# Substitutions in a minibinder against an algal DJ-1/PfpI domain protein

The target is a DJ-1/PfpI domain-containing protein from the core chlorophytes, a group of green algae, and the sequence used here may be just one domain of it. Its site consists largely of loops, with a nonpolar centre of methionine, proline, alanine and phenylalanine bordered by charged side chains.

Target sequence: MASAGVAPLEKTVLVPIGNGTEEMEAVIIIDVLRRAGAKVTVASVEDSPQVVCSRSVRLVADTLIGDCASNTYDLIALPGGMPGAERLRDCGELEALVRAQRDSGRLYAAICATPYVFLQAKGLLDGKVATAHPAFSDGLKDQSRAMDRVVVDGNLTTSRGPGTAFEFALSLVKQMYGEDKAKMVGGPMVMFQYFV

Starting design, a helical minibinder of 81 residues: GVEEQLRRIEEIIAKVDPKADPLSLEALRRAKRRLERFIEAERRGDNSQPMTPEEMVVYAQDVLDMAEDHYEYLERERRAQ

The two are predicted to dock like this:
């Protein structure tokens, strides 16, 4: 975008959270995207900015989802967790935002339970290949890439769980800012794989 | 092995309240059917299975972990009343 009088603009990201959200996924998505320079808004789907995550970490969102309803985002990134994914699925304002995101061709993304519990359940995977947490990937209509750690299909990115959250977030950085930016963000994070 | 994981899945299915946690129950029941089909196919000598026994054990463990985590969350929430 090299035209006279136009400066690069910050990319905007919505990360919705609710009670029972997977805190590792949510925090990793937020942290990595902020390291990339994105303007990340964390929005609670609950009646309060404070949510209690799946393992009792308390997070305080920047705002409530209702305050975001009229906004446009370059990316909507949906963490998982149970019941976190259900809380997101059952928020009508969030469903409307995600549907508009998908239909516009702007980026939307989901990890863990959320590709199945929210996106597939609401018809938001229609026509796209995805992955999900192993507990739910057998339920996906198209299972051809269900074992992949990160799946990118057009404007949709999906991934499997907290162990893939760094890869998921860095894939989104690459899509928004390019491979060089993803390398610049990932290097200082000292990325490694851990198996139990 | 696979039979041990099936028994563990059956134990958790018996504990899950279907009204409180229908999604975990759905995942556990799907896993149960898949493990049962795998065991039956092995007993018939059918070597065309898409997963090895070791992969089936890992798959079952992933389903068990998700369901147990959700169960523990619901129990903590209930006790906090």
């Amino acid at each position: 975008m090299a035209s006279a009088g136009v400066a690069p603009l910050e990319k905007t990201v919505l990360v919705p959270i609710g009670n029972g959200t997977e805190e590792m996924e949510a925090v990793i998505i937020i942290d990595v995207l902020r390291r990339a320079g994105a303007k990340v808004t964390v929005a609670s789907v609950e009646d309060s900015p404070q949510v209690v995550c799946s393992r009792s970490v308390r997070l305080v969102a920047d705002t409530l989802i209702g305050d975001c309803a009229s906004n446009t985002y370059d990316l909507i990134a949906l963490p998982g967790g149970m019941p976190g994914a259900e809380r997101l699925r059952d928020c009508g304002e969030l469903e409307a935002l995600v549907r508009a995101q998908r239909d516009s061709g702007r980026l939307y993304a989901a990890i863990c339970a959320t590709p199945y519990v929210f996106l597939q359940a609401k018809g938001l995977l229609d026509g796209k290949v995805a992955t999900a947490h192993p507990a739910f990937s057998d339920g996906l209509k198209d299972q051809s890439r269900a074992m992949d750690r990160v799946v990118v299909d057009g404007n949709l990115t999906t991934s499997r769980g907290p162990g893939t959250a760094f890869e998921f977030a860095l894939s989104l950085v690459k899509q928004m800012y390019g491979e060089d930016k993803a390398k610049m963000v990932g290097g200082p994070m000292v990325m490694f794989q851990y198996f139990v | 092995g696979v039979e041990e994981q099936l028994r563990r899945i059956e134990e958790i299915i018996a504990k899950v309240d279907p009204k409180a946690d229908p999604l975990s129950l759905e995942a556990l029941r799907r896993a149960k059917r898949r493990l049962e089909r795998f065991i039956e196919a092995e007993r018939r000598g059918d070597n065309s299975q898409p997963m090895t026994p070791e992969e089936m054990v890992v798959y079952a463990q992933d389903v068990l972990d998700m369901a147990e985590d959700h169960y523990e969350y619901l129990e903590r929430e209930r006790r906090a009343q």

All structures and effects described here come from computation, not from experiment.

The starting binder meets the site with its second and third helices. On helix 2, Leu23 and Ala27 make nonpolar contacts, Glu26 hydrogen bonds to target Tyr116, and Arg30 and Arg34 reach target Asp138. On helix 3, Met66 lies against target Met82, Ala135 and Phe136, with binder Asp62 and Val63 on one side and Asp69, His70 and Tyr73 on the other. Each variant is made from, and compared with, the best design so far, called the current lead.

## Y73T

Y73T is predicted to impair binding. In the starting design, binder Tyr73 rests against target Gly20 and Pro83, residues that can offer an aromatic ring a close fit. The threonine variant cannot be placed reliably on the target, so its contacts are unknown, although such a short side chain probably cannot cover the same surface. The starting design remains the current lead.

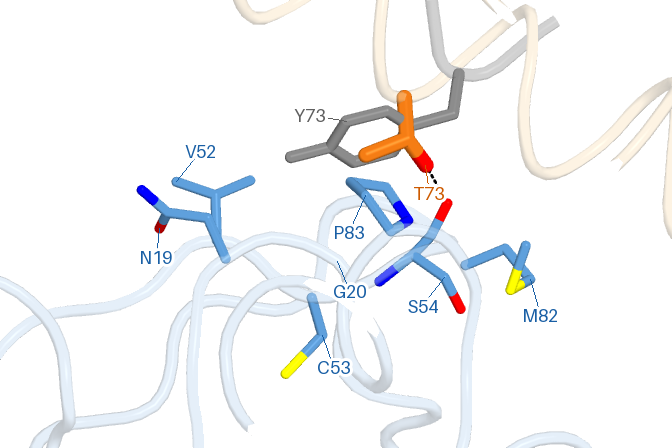
Y73T near target Gly20, Ser54 and Pro83, with the old side chain in gray, the new one in orange and target residues in blue. Here and below, any dashes link polar atoms that lie close in one sampled model; a bond that most other predictions lack is treated as absent in the text.

## D69H

D69H is predicted to improve binding. Binder Asp69, on helix 3, forms a salt bridge with target Arg55. Histidine gives up that charge pair, but lies against target Ser54 and Arg55 and hydrogen bonds to the Ser54 backbone. A ring that both packs and engages the main chain appears to suit this loop better than a carboxylate does. This variant becomes the current lead.

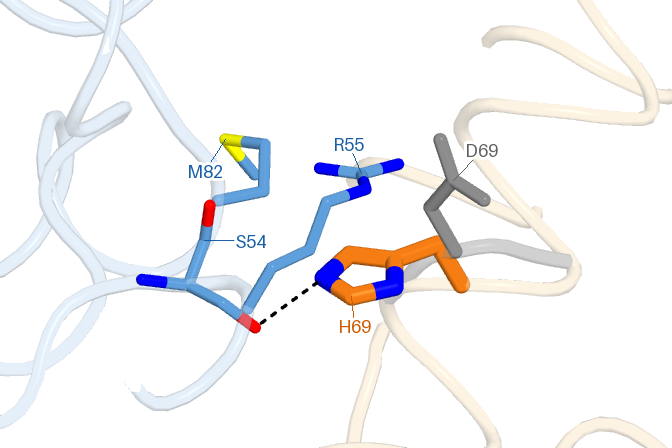
D69H beside target Ser54, Arg55 and Met82.

## Y73H

The Y73H substitution is predicted to diminish binding. In the current lead, binder Tyr73 contacts target Gly20, Ser54 and Pro83 and hydrogen bonds to the Gly20 backbone. Histidine keeps only Pro83. Elsewhere, binder His69 gains a hydrogen bond to target Arg55, while binder Ala27 loses touch with target Ala135. The smaller ring seems unable to span the neighbouring loops, and Tyr73 stays.

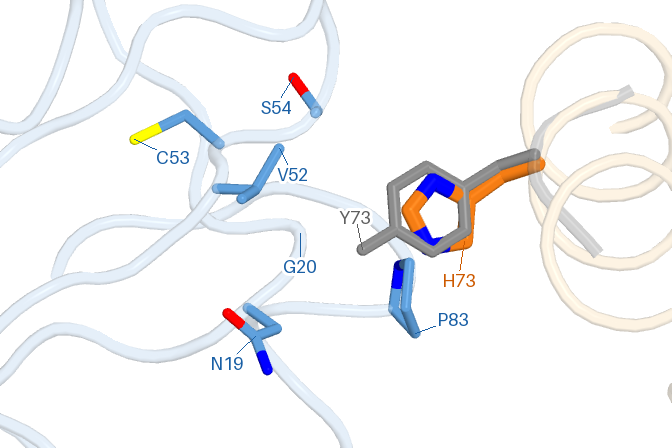
Y73H with target Gly20, Ser54 and Pro83.

## E26D

Shortening an acid on helix 2 with E26D is predicted to destabilize the complex. Binder Glu26 both hydrogen bonds to target Tyr116 and leans against it, whereas aspartate retains only the bond. Binder Arg30 also shifts, trading its packing against target Asp138 for a salt bridge to it and a hydrogen bond to the target's Ala135 backbone. The lost packing may matter more than the added polar contacts. Glu26 is kept.

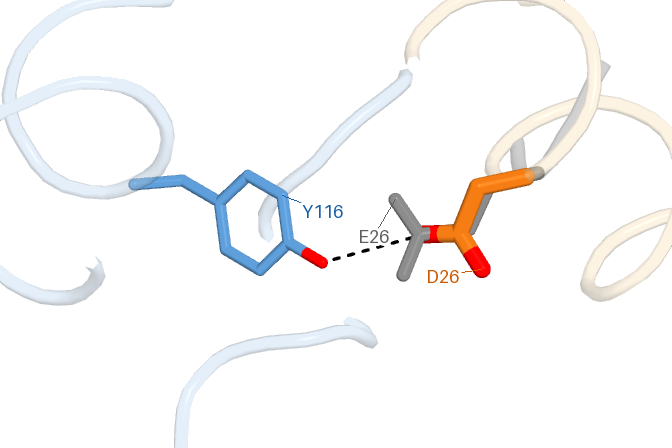
E26D next to target Tyr116.

## R30V

R30V is predicted to impair binding. Binder Arg30 lies against target Asp138, and valine does too, but the hydrogen bond from binder Tyr59 to that aspartate disappears. A long, positive side chain is plausibly a better neighbour for this acidic edge than a short, nonpolar one. The current lead keeps Arg30.

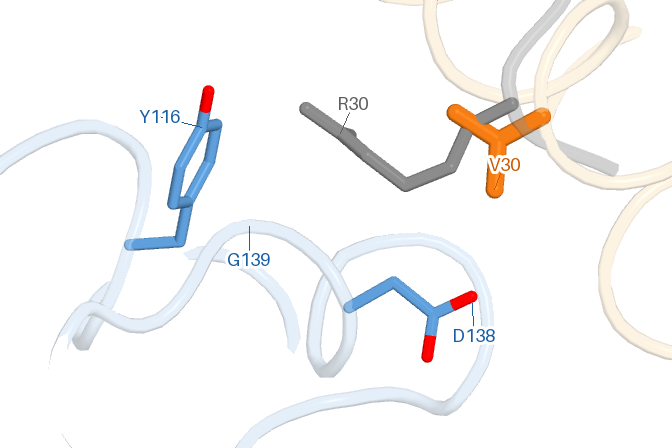
R30V with target Tyr116, Asp138 and Gly139.

## H69L

H69L is predicted to diminish binding. Leucine still touches target Arg55, but loses both the packing and the backbone hydrogen bond that binder His69 makes with target Ser54. The contact between binder Ala27 and target Ala135 also goes. This suggests that bulk alone is insufficient here and that histidine's polar ring atoms contribute. His69 is retained.

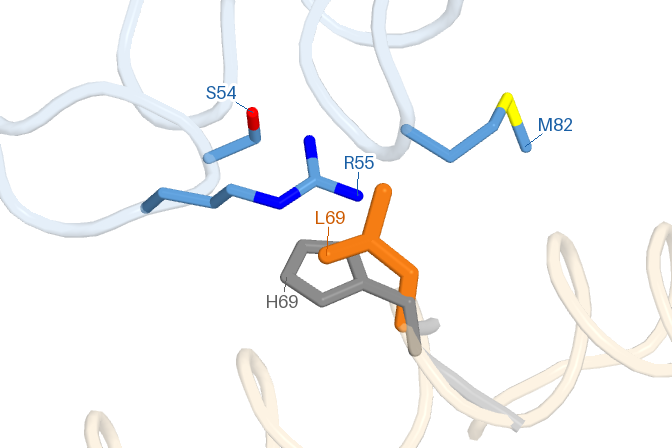
H69L beside target Ser54, Arg55 and Met82.

## L23A + R76H

Together, L23A + R76H are predicted to destabilize the complex severely. Binder Leu23 sits among target Met82, Glu86 and Val117, while binder Arg76 only grazes target Ser54 and Ser56. The variant has no dependable bound model. Removing most of a well-packed leucine is the likelier cause, but the paired change cannot establish that. Neither substitution is carried forward.

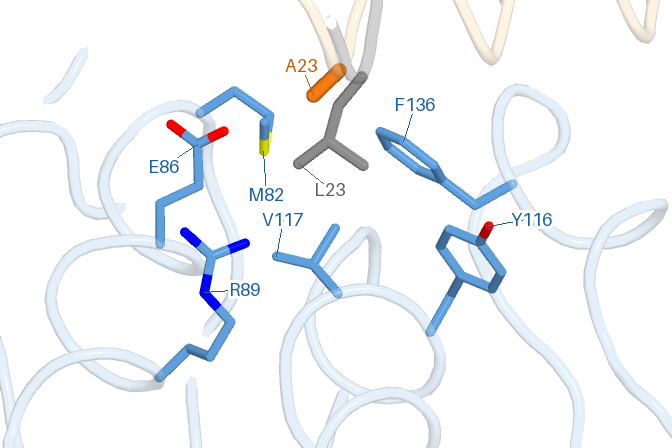
L23A among target Met82, Glu86, Val117 and Phe136.

## Y73S + R76L

The combination Y73S + R76L is predicted to impair binding. Serine loses the packing and backbone hydrogen bond that binder Tyr73 makes with target Gly20, and merely brushes target Ser54, Met82 and Pro83. Binder Leu76 finds no lasting partner. On helix 2, Arg30 gains a hydrogen bond to target Tyr116 and contact with Gly139, without making up the difference. Loss of the ring would fit the earlier results at position 73, though the two effects are not separated. The current lead is unchanged.

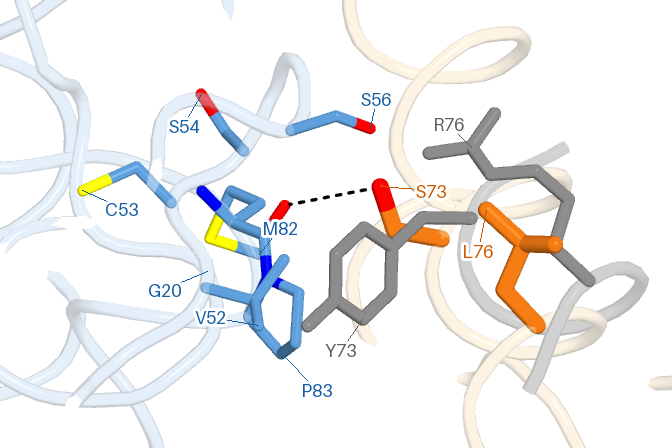
Y73S + R76L with target Gly20, Ser54, Ser56, Met82 and Pro83.

## H70E

H70E is predicted to diminish binding sharply. Binder His70 rests on target Met82 and Pro83 and hydrogen bonds to target Glu86. No trustworthy placement emerges for the variant, so any explanation is tentative: glutamate would bring a negative charge against nonpolar residues and close to another acid. His70 stays.

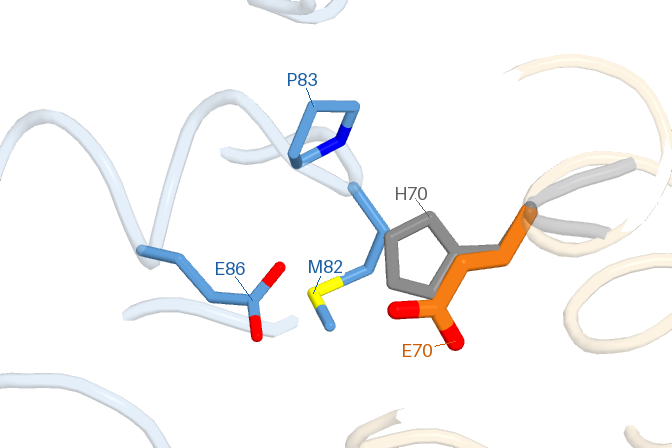
H70E, overlaid on the earlier design's pose, with target Met82, Pro83 and Glu86.

## L23Y

L23Y is predicted to destabilize the complex. Tyrosine keeps binder Leu23's contact with target Val117, adds target Tyr116 and Phe136, and hydrogen bonds to target Arg89, but it leaves Met82 and Glu86. The compact leucine probably fits this spot more closely, so reaching new partners does not repay the loss of the old ones. Leu23 is retained.

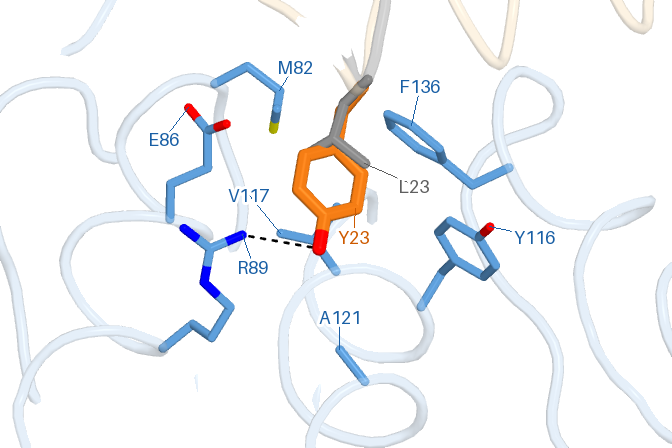
L23Y among target Met82, Glu86, Arg89, Tyr116, Val117 and Phe136.

## R34K + Y73W

R34K + Y73W is predicted to boost binding. Binder Lys34 preserves the salt bridge to target Asp138, though not the arginine's packing against it. Binder Trp73 gives up the tyrosine's backbone hydrogen bond, keeps contact with target Gly20, Ser54 and Pro83, and extends onto Asn19, Val52 and Cys53. The broad indole ring is a plausible source of the gain, but neither substitution is tested alone against the preceding design. Both enter the current lead.

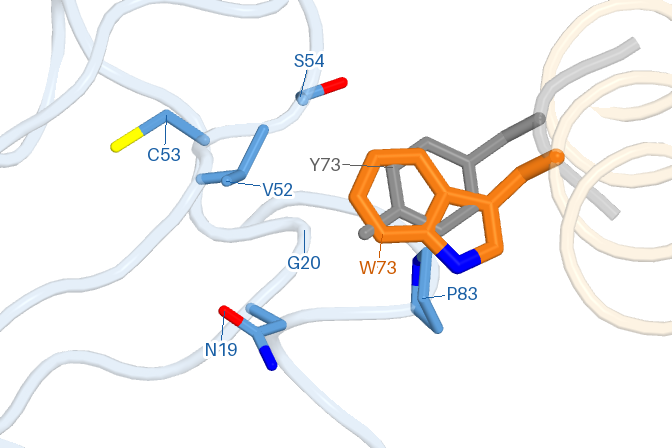
Y73W with target Asn19, Gly20, Val52, Cys53, Ser54 and Pro83.

## W73A

W73A is predicted to impair binding greatly. Of the wide target surface beneath binder Trp73, alanine reaches only Pro83, and binder Asp62 also loses contact with target Pro134. As a single substitution, this supports the view that the large ring anchors this end of helix 3. Trp73 is kept.

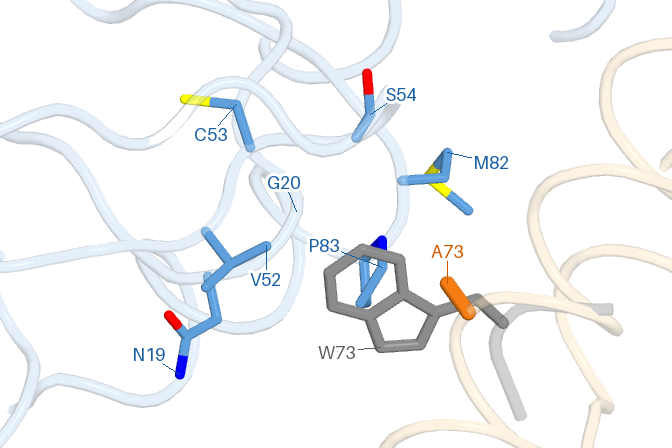
W73A with target Asn19, Gly20, Val52, Cys53, Ser54 and Pro83.

## H69E

The H69E variant is predicted to diminish binding. Like binder His69, glutamate hydrogen bonds to target Ser54 and lies along Arg55, and it adds a salt bridge to that arginine. What it lacks is the bond to the Ser54 backbone. Aspartate and leucine lack it too, which suggests that this main-chain contact is worth more here than charge pairing. His69 remains.

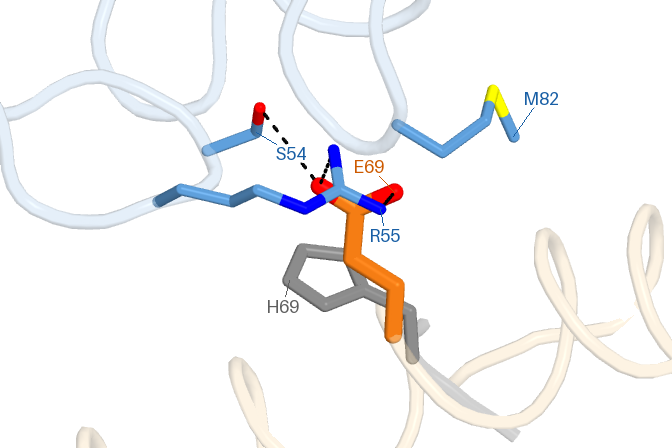
H69E beside target Ser54, Arg55 and Met82.

## Y59R

Y59R is predicted to leave binding about the same. Binder Tyr59, on helix 3, touches target Pro134 and hydrogen bonds to Asp138. Arginine replaces these contacts with a salt bridge to Asp138, while binder Ala27 parts from target Ala135. The gains and losses appear to cancel, and the current lead keeps Tyr59.

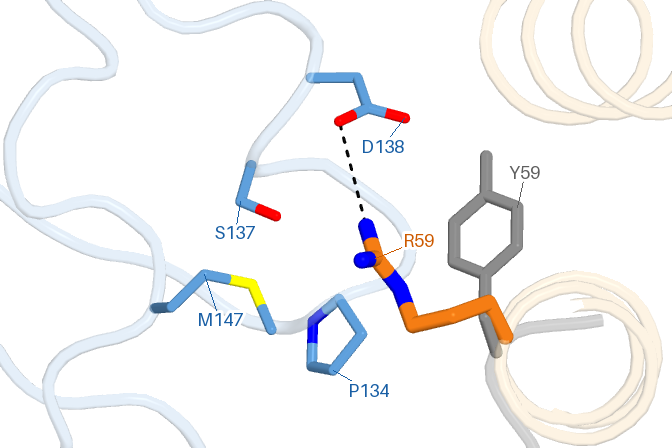
Y59R near target Pro134, Ser137, Asp138 and Met147.

## D62Q

D62Q is predicted to stabilize the complex. Both the old and the new binder side chain lie against target Pro134, so the local contacts do not explain the gain. Elsewhere, binder Asp65 forms a salt bridge with target Arg55, and binder Tyr59 loses its hydrogen bond to target Asp138. Removing a charge may let helix 3 settle a little differently. Gln62 joins the current lead.

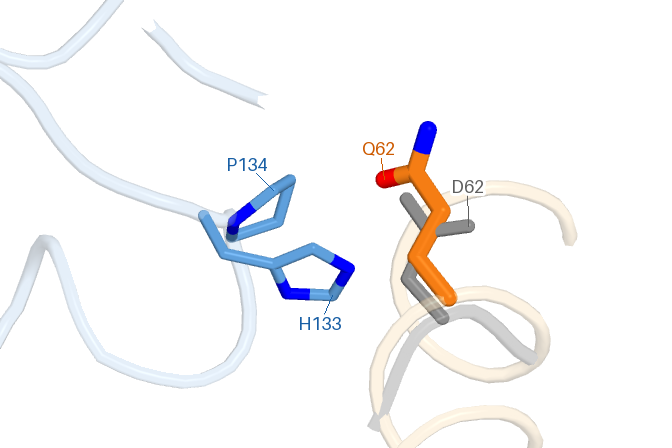
D62Q next to target His133 and Pro134.

## H70M

H70M is predicted to make little difference to binding. Methionine covers target Met82 and Pro83 as binder His70 does, without the hydrogen bond to target Glu86. Binder His69 gains packing against target Ser54 and a bond to the Met82 backbone, and binder Asp21 no longer sits near the like charge of Glu86. Against that, binder Met66 loses target His133 and Ala135. Taken with H70E, this suggests that position 70 needs packing without a negative charge more than it needs the hydrogen bond. His70 is kept.

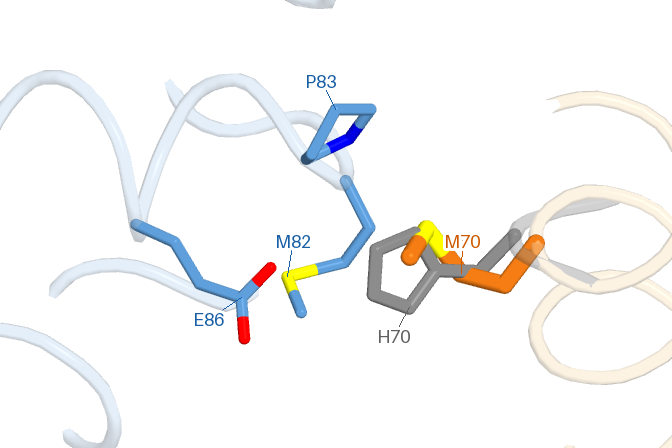
H70M with target Met82, Pro83 and Glu86.

## W73Q

W73Q is predicted to impair binding. Glutamine touches target Pro83 and hydrogen bonds to the Ser54 backbone, but abandons the rest of the surface covered by binder Trp73. Binder Glu26 gains packing against target Tyr116, and binder Asp21 is no longer close to target Glu86, yet these changes do not compensate. Broad coverage again seems to be what position 73 rewards, and Trp73 stays.

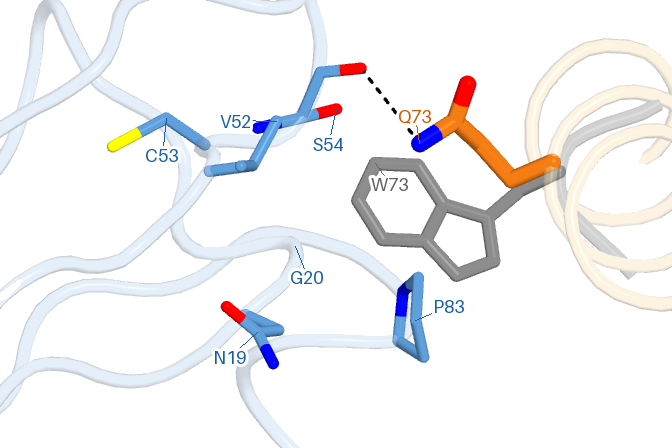
W73Q with target Asn19, Gly20, Val52, Cys53, Ser54 and Pro83.

## R34K + D62Q + D69H + Y73W

The best design overall carries R34K + D62Q + D69H + Y73W. Together these substitutions are predicted to improve binding greatly over the starting design, and the interface is modelled with confidence.

Final sequence: GVEEQLRRIEEIIAKVDPKADPLSLEALRRAKRKLERFIEAERRGDNSQPMTPEEMVVYAQQVLDMAEHHYEWLERERRAQ

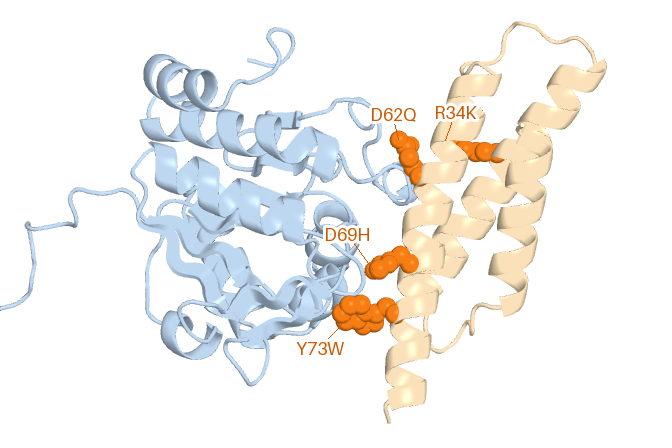
The whole final complex, with the target in pale blue, the binder in pale orange and the side chains that differ from the start as orange spheres.

## What this target wants from a binder

The predictions favor a large aromatic side chain at binder position 73, where tryptophan spans target Asn19, Gly20, Val52 to Ser54 and Pro83. At position 69 they favor histidine, which reaches the target's Ser54 backbone, over either acid or leucine. Position 70 accepts histidine or methionine against target Met82 and Pro83, and glutamine is preferred to aspartate at position 62. Binder Ala27, Val63 and Met66 cover the nonpolar centre, but no alternatives to them are tested.

On helix 2, the predictions favor leucine at position 23, glutamate at position 26 against target Tyr116, and arginine at position 30 beside target Asp138. Both basic residues tried at position 34 pair with that aspartate, and position 59 on helix 3 can meet it with either tyrosine or arginine.

The changes to avoid, by these predictions, are smaller side chains at position 73, glutamate at 70, tyrosine and probably alanine at 23, aspartate at 26 and valine at 30. Across this site, an added salt bridge or hydrogen bond is seldom predicted to make up for lost packing.